Client: What surface of the target does this nanobody cover?

Consultant: A mostly helical face of a TetR family transcriptional regulator from Burkholderiaceae, where an acidic, polar stretch borders hydrophobic side chains. All structures and binding outcomes here are predicted, not measured.

Client: The target sequence is: MKTYNPESAPEPEAWLELDEQERIVLVEAWHRAAHIKLPNVTAHAAFHTIVENQIALNLEPVVRAMHRLTTAGLTRHDAIHAIASVVAEHVFDVLNTGKRDDTDASQARYLAAVERLTAATWRESGD

The starting nanobody, numbered sequentially rather than by an antibody scheme, is: DVQLVESGGGLVQPGGSLRLSCAASESLSINDLLAWYRQGPGEQRELVAVIIGRTFPLYADSVKGRFTISRDNAKNMVYLLMSNLRPEDTAVYYCNRMWGSPWGQGTQVTVSS

Here is the predicted structure of the unmutated complex.
């Protein structure tokens, strides 16, 4: 399998042809090899991978956010992390706070949160 | 779009177990956010469990420790193993991709003495 580096967008077709668990393993391996300290690297890799999948599928709000964040000076990796934090927050909110919607309304809330994400709001919230 | 068909529901006594199945019309290998939802009488549909990849499940607090989500990509299947069932688990259960296509018919689970 090709190596993974978050600063180089993978070829969309090649990425999506990988088994979903293999994608997560590649992302996790990169974070471990880069010696990035994370409270839960496996959970981080899972959410990071979801963002790479969305980019590869050309999900427009995510692609716009990637452009906006990187133009504002974030690395590709940090931009992915910013969007991954929105994914994680959304998933945990739906699971545990009683926000009970169908998938269309849930998706609309997620995508709206992605559209509101800026480098400034990310820097203010911390790393 | 991937079509998802739920099965395995039924009537069970409190404390009992059921295994729900979700058959997909197409390969699930590219879908990394597969989920089970449920809708009780007069309630909105709620997310019960989600699995990212094959090995990273997350659960609603109300079912944590009692339910297990899994997937088998070779069979294009998603499962929900429900244990120690309670009357409040009574609902129509649906599987879907998180942010996915139209809902299937669901499968009724009734927990009653």
């Amino acid at each position: 399998m090709k190596t993974y580096n978050p600063e180089s967008a993978p070829e969309p077709e090649a990425w999506l042809e990988l088994d979903e668990q293999e994608r997560i393993v590649l992302v996790e391996a990169w974070h471990r090899a880069a010696h990035i300290k994370l409270p839960n690297v496996t959970a981080h890799a899972a959410f990071h991978t979801i963002v790479e999948n969305q980019i590869a599928l050309n999900l427009e709000p995510v692609v716009r956010a990637m452009h906006r964040l990187t133009t504002a000076g974030l690395t590709r990796h940090d931009a992915i992390h910013a969007i991954a934090s929105v994914v994680a927050e959304h998933v945990f909110d739906v699971l545990n706070t009683g926000k009970r919607d169908d998938t269309d309304a849930s998706q609309a809330r997620y995508l709206a949160a992605v559209e509101r994400l800026t480098a400034a709001t990310w820097r203010e919230s911390g790393d | 779009d991937v079509q998802l068909v739920e099965s395995g529901g039924g009537l069970v006594q409190p404390g009992g177990s059921l295994r729900l199945s979700c058959a997909a019309s197409e390969s699930l290998s590219i879908n990394d956010l597969l989920a089970w939802y449920r809708q009780g009488p007069g309630e909105q549909r709620e997310l019960v469990a989600v699995i990212i990849g094959r090995t990273f499940p997350l659960y609603a607090d109300s079912v944590k420790g009692r339910f297990t989500i899994s997937r088998d990509n070779a069979k294009n299947m998603v499962y929900l193993l429900m244990s120690n069932l309670r009357p409040e688990d009574t609902a129509v259960y649906y599987c879907n991709r998180m942010w996915g296509s139209p809902w299937g018919q669901g499968t009724q689970v009734t927990v009653s003495s």

Take binder Ile52 to Val, Thr55 to Gln and Phe56 to Lys. Thr55 hydrogen-bonds to target Gln21, while the other two together cover target Ala43, Ala46, Phe47 and Ile50. Is binding increased, decreased or unchanged?

Consultant: Predicted binding is greatly decreased, with no reliable pose. Shrinking one hydrophobic side chain and charging another probably suits that nonpolar patch poorly. The start remains our reference, the design each variant is built on and compared with.

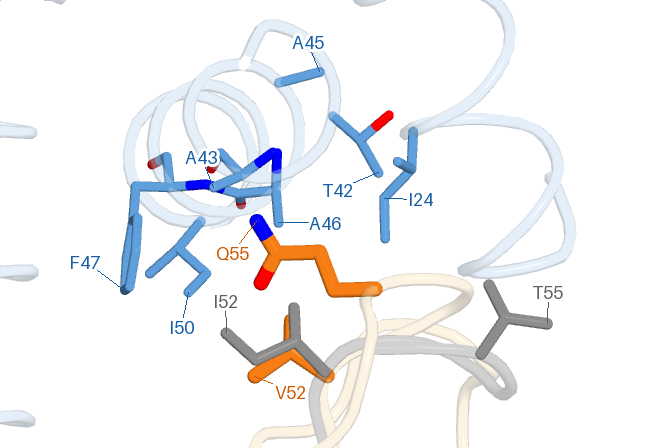
Ile52 to Val and Thr55 to Gln overlaid on the earlier pose, with old side chains gray, new ones orange, and target residues including Ile24, Phe47 and Ile50 blue. In every panel, a dashed line is a polar contact in that particular model; the text follows the consensus of the predictions, so the two can differ.

Client: Are Ile30 to Ser, Asn31 to Thr and Phe56 to Leu tolerated without loss of affinity? Ile30 rests against target Leu16, Asn31 has no steady partner, and Phe56 covers target Ala43, Ala46 and Phe47.

Consultant: Yes, predicted affinity even improves, making this the reference. Ser30 forms a backbone hydrogen bond with target Arg23, Thr31 grazes target Glu20, and Leu56 keeps target Ala43. The new bond may help, though no mutation is isolated.

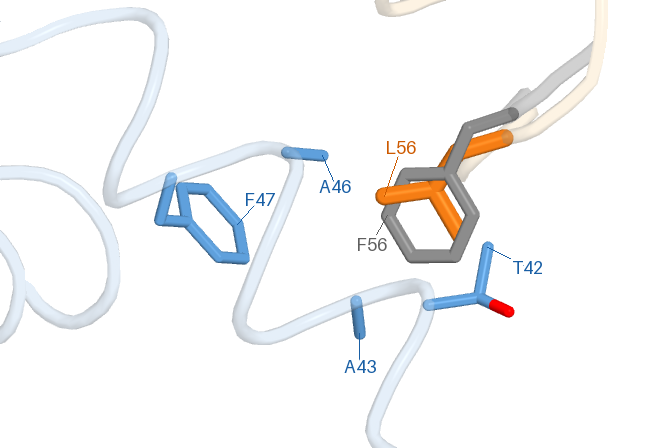
Phe56 to Leu beside target Thr42, Ala43, Ala46 and Phe47.

Client: Does the variant with Ser30 to Val, Thr31 to Val and Val50 to Ala outperform the reference? Ser30 bonds to target Arg23, Thr31 grazes target Glu20, and Val50 brushes target Val91 and Leu95.

Consultant: No, it is predicted to underperform badly, with no dependable placement. Losing two hydroxyls beside charged target residues may contribute.

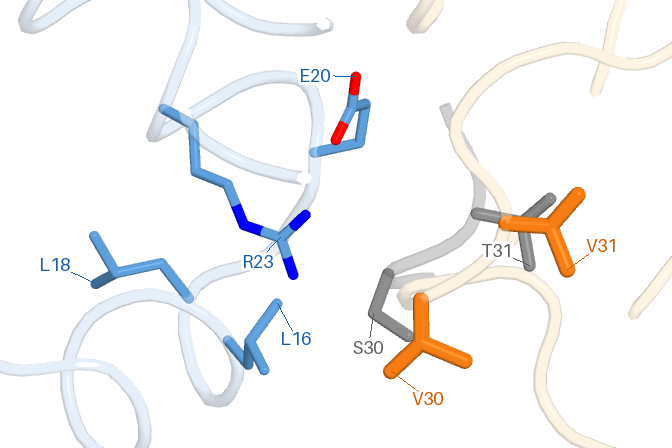
Ser30 to Val and Thr31 to Val near target Leu16, Glu20 and Arg23.

Client: Is combining Ser30 to Gln, Asp32 to Arg and Trp99 to Val neutral? On the target, Ser30 bonds to Arg23, Asp32 meets Glu20, Ile50 and Asn53, and Trp99 lies against His90, Ser106, Gln107 and Tyr110.

Consultant: No, it is predicted to be highly detrimental, and no convincing complex forms. Valine probably cannot replace tryptophan's broad ring and hydrogen bonding, though the other mutations may share the blame.

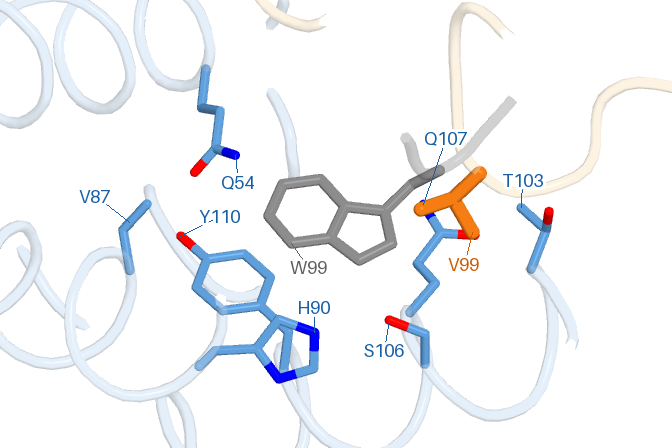
Trp99 to Val overlaid on the earlier pose, near target His90, Ser106, Gln107 and Tyr110.

Client: How would you classify Ser30 to Arg, Gly53 to Ser and Tyr59 to Leu? Ser30 bonds to target Arg23, Gly53 skims target Glu20, Gln21 and Ile24, and Tyr59 brushes target Leu95.

Consultant: Modelled binding is decreased. Ser53 and Leu59 keep those light contacts, while Arg30 trades the bond for packing against target Leu16. Among other shifts, binder Arg54 loses its salt bridge to target Asp19, suggesting the loops settle differently.

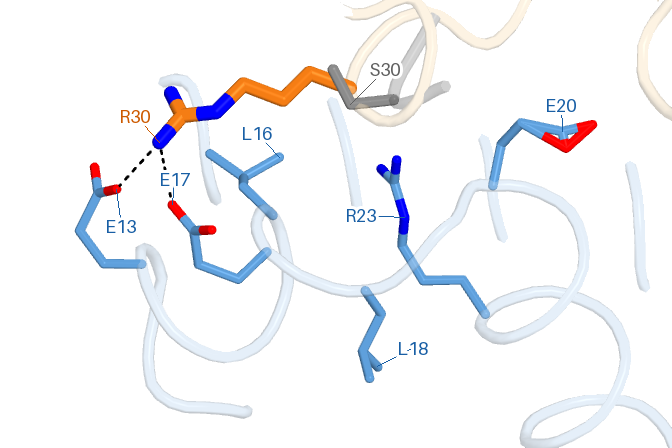
Ser30 to Arg near target Leu16, Glu17, Glu20 and Arg23.

Client: From those same contacts with target Arg23 and Leu95, are Ser30 to Ala and Tyr59 to Leu tolerated?

Consultant: No, predicted affinity drops. Leu59 still brushes target Leu95, but Ala30 only grazes target Leu16, Glu20 and Arg23. The missing hydrogen bond is a plausible cause, as is Leu59, shared with the previous variant.

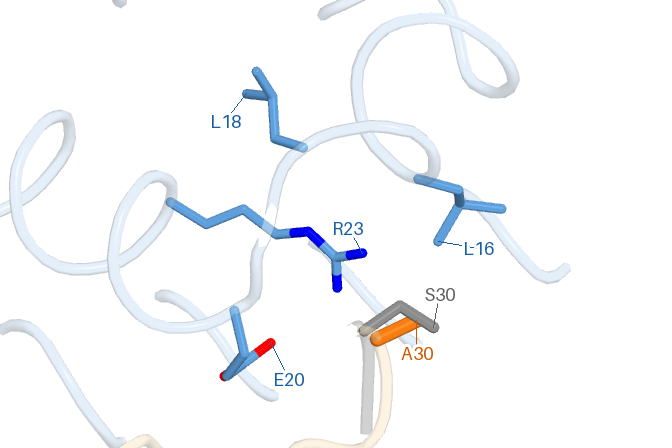
Ser30 to Ala near target Leu16, Glu20 and Arg23.

Client: Do Ser30 to Glu, Leu56 to Phe and Met98 to Asn beat the reference? The old residues contact target Arg23, Ala43 and Val91, respectively.

Consultant: No, computed binding falls far short, and the pose is uncertain. Glu30 may be repelled by the target's acidic stretch, and polar Asn98 seems a poor partner for valine.

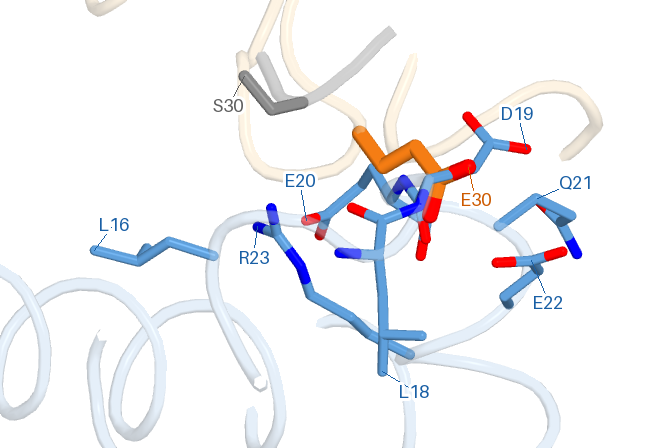
Ser30 to Glu overlaid on the earlier pose, near target Asp19, Glu20 and Arg23.

Client: Are Leu33 to Trp, Thr55 to Tyr and Trp99 to His neutral? Leu33 touches target Ile50, Thr55 bonds to target Gln21, and Trp99 bonds to target His90 and Ser106.

Consultant: No, they are expected to be very harmful, with no trustworthy pose. Two bulky rings may crowd the interface while histidine underfills tryptophan's site.

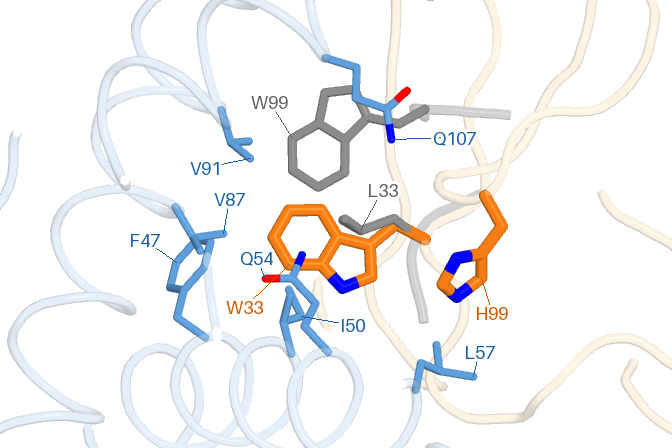
Trp99 to His and Leu33 to Trp overlaid on the earlier pose, near target Ile50, Val91 and Gln107.

Client: Which way does binding move with Val50 to Met and Gly53 to Arg? Val50 lightly touches target Val91 and Leu95, and Gly53 skims target Glu20, Gln21 and Ile24.

Consultant: Sharply down in the prediction, without a settled placement. Both positions may lack room for long side chains.

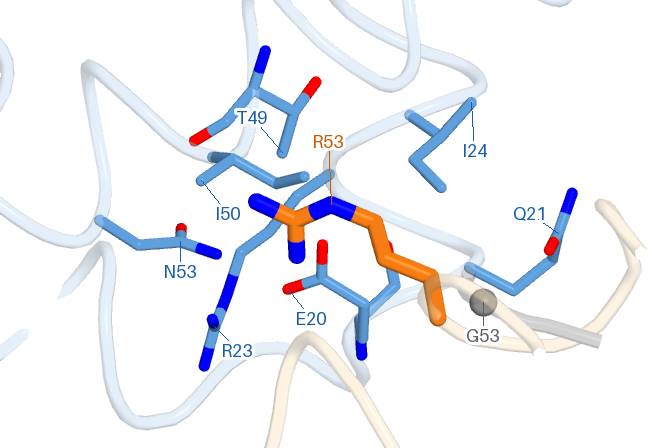
Gly53 to Arg overlaid on the earlier pose, near target Glu20, Gln21 and Ile24.

Client: Does affinity survive Ser30 to Ala, Leu33 to Ile and Tyr59 to Arg? Their present target partners are Arg23, Ile50 and, faintly, Leu95.

Consultant: No, predicted affinity falls steeply. Ala30 loses the hydrogen bond, Ile33 keeps target Ile50, and Arg59 grazes target Leu95 and Asn96. Packing is even gained elsewhere, so the contacts don't explain so large a loss.

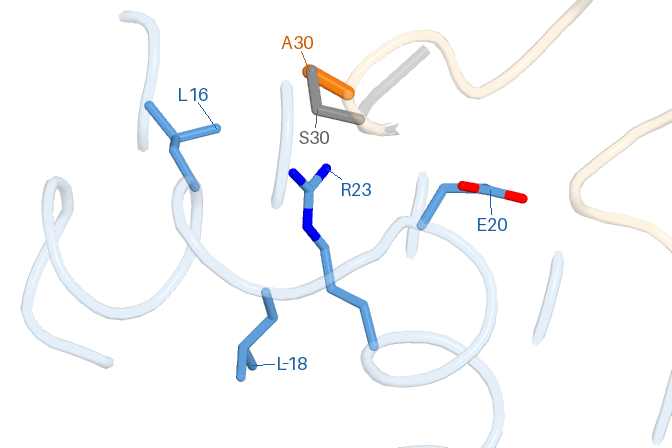
Ser30 to Ala beside target Leu16, Leu18, Glu20 and Arg23.

Client: Does Arg54 to Glu with Thr55 to Asp outperform the reference? Both old residues hydrogen-bond to target Gln21, and Arg54 forms a salt bridge with target Asp19.

Consultant: Yes, it is predicted to outperform, and becomes the reference. Both bonds to target Gln21 persist. The salt bridge goes, but binder Ser29 now bonds to target Asp19, and binder Tyr37 meets target Thr103. These gains may compensate; charge alone would suggest the opposite outcome.

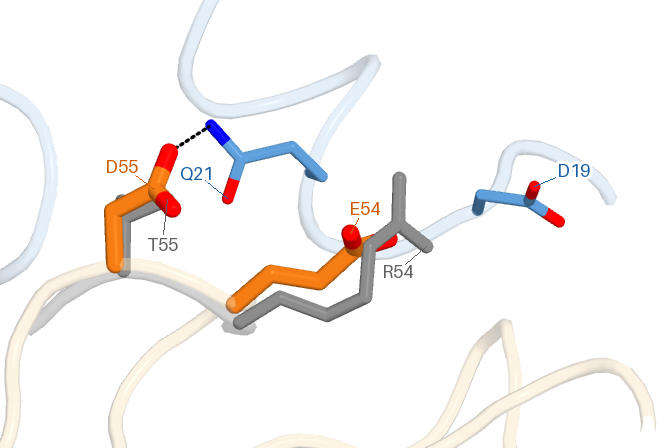
Arg54 to Glu and Thr55 to Asp beside target Asp19 and Gln21.

Client: Is the set Ser29 to Tyr, Glu54 to Trp and Asp55 to Gly neutral? Ser29 bonds to target Asp19 and Glu20, the others to target Gln21.

Consultant: No, modelled binding suffers severely, and no clear pose emerges. Large aromatics and a flexible glycine could disrupt this hydrogen-bond network.

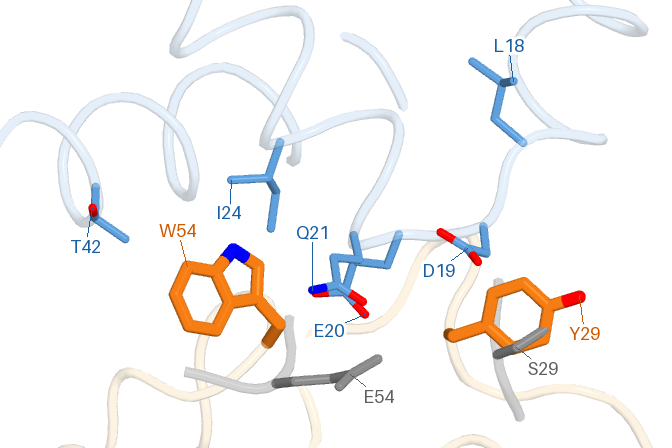
Glu54 to Trp and Ser29 to Tyr near target Asp19, Glu20 and Gln21.

Client: How do Ser30 to Leu, Ile52 to Val and Glu54 to Arg affect binding? On the target, Ser30 bonds to Arg23, Ile52 covers Ala46, Phe47 and Ile50, and Glu54 bonds to Gln21.

Consultant: Predicted binding decreases greatly. Leu30 and Arg54 lack those hydrogen bonds, and the shorter Val52 reaches only target Phe47. The polar and hydrophobic losses probably add up.

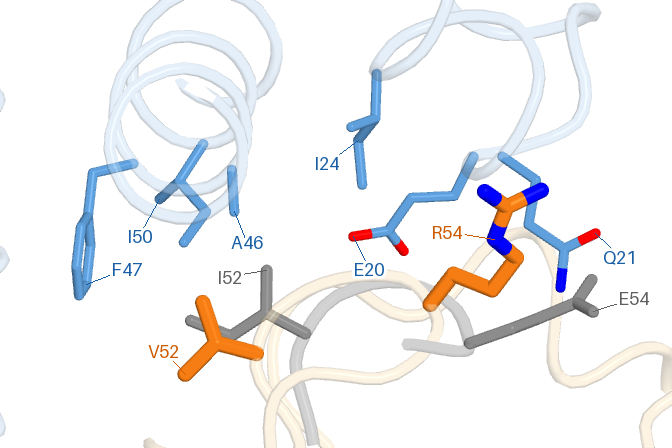
Ile52 to Val and Glu54 to Arg near target Gln21, Ala46, Phe47 and Ile50.

Client: Are Ile52 to Met, Asp55 to Glu and Met98 to Phe tolerated? Ile52 covers target Ala46, Phe47 and Ile50, Asp55 bonds to target Gln21, and Met98 touches target Val91.

Consultant: Yes, and expected affinity improves, so this becomes the reference. Met52 keeps target Ala46 and Phe47, Glu55 rests against target Gln21, and Phe98 spans target His90, Val91 and Val94. The ring's wider coverage may explain the gain, but its share cannot be separated.

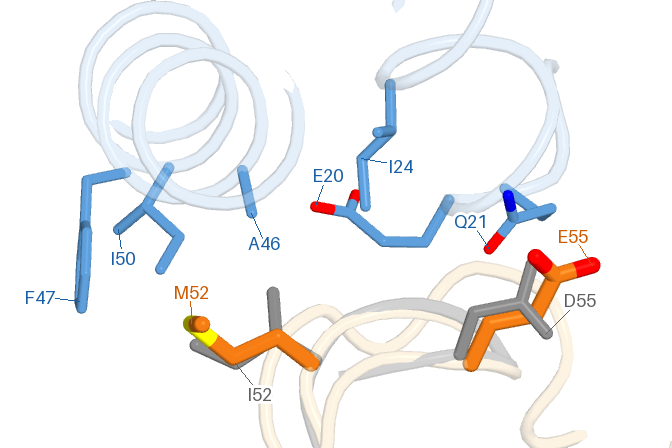
Ile52 to Met and Asp55 to Glu near target Gln21, Ala46 and Phe47.

Client: Do Asp32 to Gly, Glu55 to Trp and Phe98 to Met improve on that? On the target, Asp32 meets Glu20 and Ile50, Glu55 meets Gln21, and Phe98 spans His90, Val91 and Val94.

Consultant: No, predicted binding is much weaker. Trp55 keeps target Gln21, but Gly32 merely grazes target Glu20 and Met98 misses target His90. Binder Ser29 also loses its backbone bond, perhaps because glycine loosens that loop.

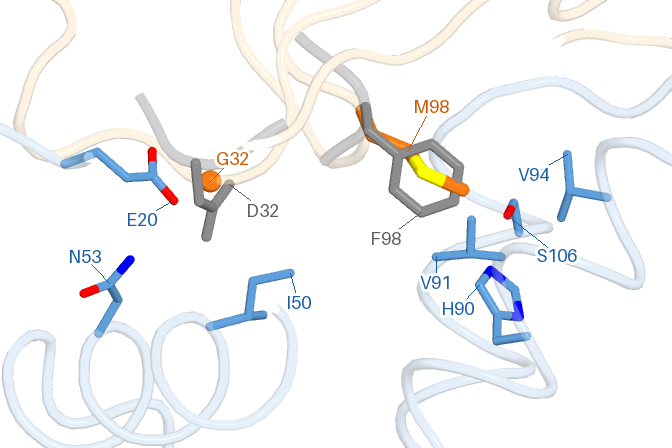
Phe98 to Met and Asp32 to Gly near target Glu20, Ile50, His90 and Val91.

Client: Is Leu33 to Phe with Glu54 to Ser neutral? Leu33 touches target Ile50, and Glu54 bonds to target Gln21.

Consultant: No, it is strongly detrimental in the prediction. Phe33 keeps target Ile50, but Ser54 has no stable partner, and binder Ser30 and Glu55 lose their holds on target Arg23 and Gln21. Either mutation might displace the loops.

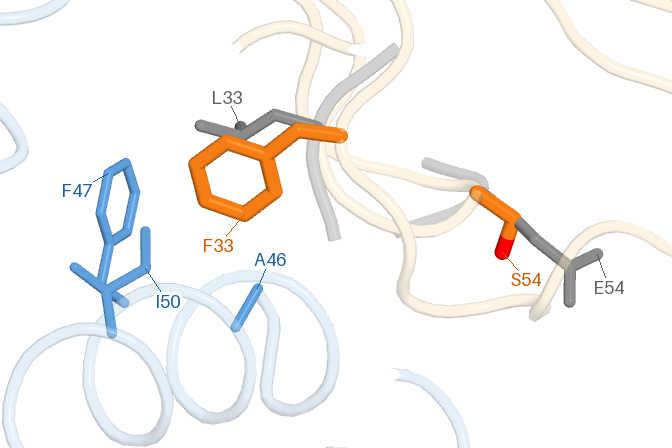
Leu33 to Phe and Glu54 to Ser, with the old binder overlaid on the new pose and target Ala46, Phe47 and Ile50 drawn.

Client: Which design is best overall?

Consultant: The one carrying Ser30, Thr31, Met52, Glu54, Glu55, Leu56 and Phe98. It has a confidently modelled interface and is predicted to bind far better than the start: DVQLVESGGGLVQPGGSLRLSCAASESLSSTDLLAWYRQGPGEQRELVAVIMGEELPLYADSVKGRFTISRDNAKNMVYLLMSNLRPEDTAVYYCNRFWGSPWGQGTQVTVSS

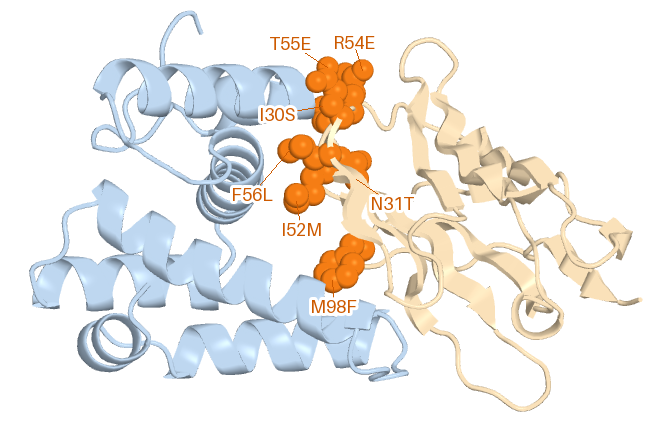
The whole final complex, with the target pale blue, the binder pale orange, and side chains that differ from the start as orange spheres.

Client: What does this target want from a binder?

Consultant: Along the target's polar stretch from Asp19 to Arg23, the predictions favor small hydrogen-bonding serines at binder positions 29 and 30, and acidic side chains at 32, 54 and 55. On the helices they favor hydrophobic coverage: Leu33 and Met52 over target Ala46, Phe47 and Ile50, Phe98 over target His90, Val91 and Val94, and Trp99 against target His90, Gln107 and Tyr110. Binder Leu47 and Leu58 cover target Leu95, and binder Glu43 and Glu46 pair with target Arg100, though no variant tests them.

The predictions disfavor variants that replace Ser30, enlarge positions 29, 33 or 53, shrink 52 or 99, or put lysine at 56 or asparagine at 98. Because the mutations come in groups, these preferences are firmer for the combinations than for any single residue.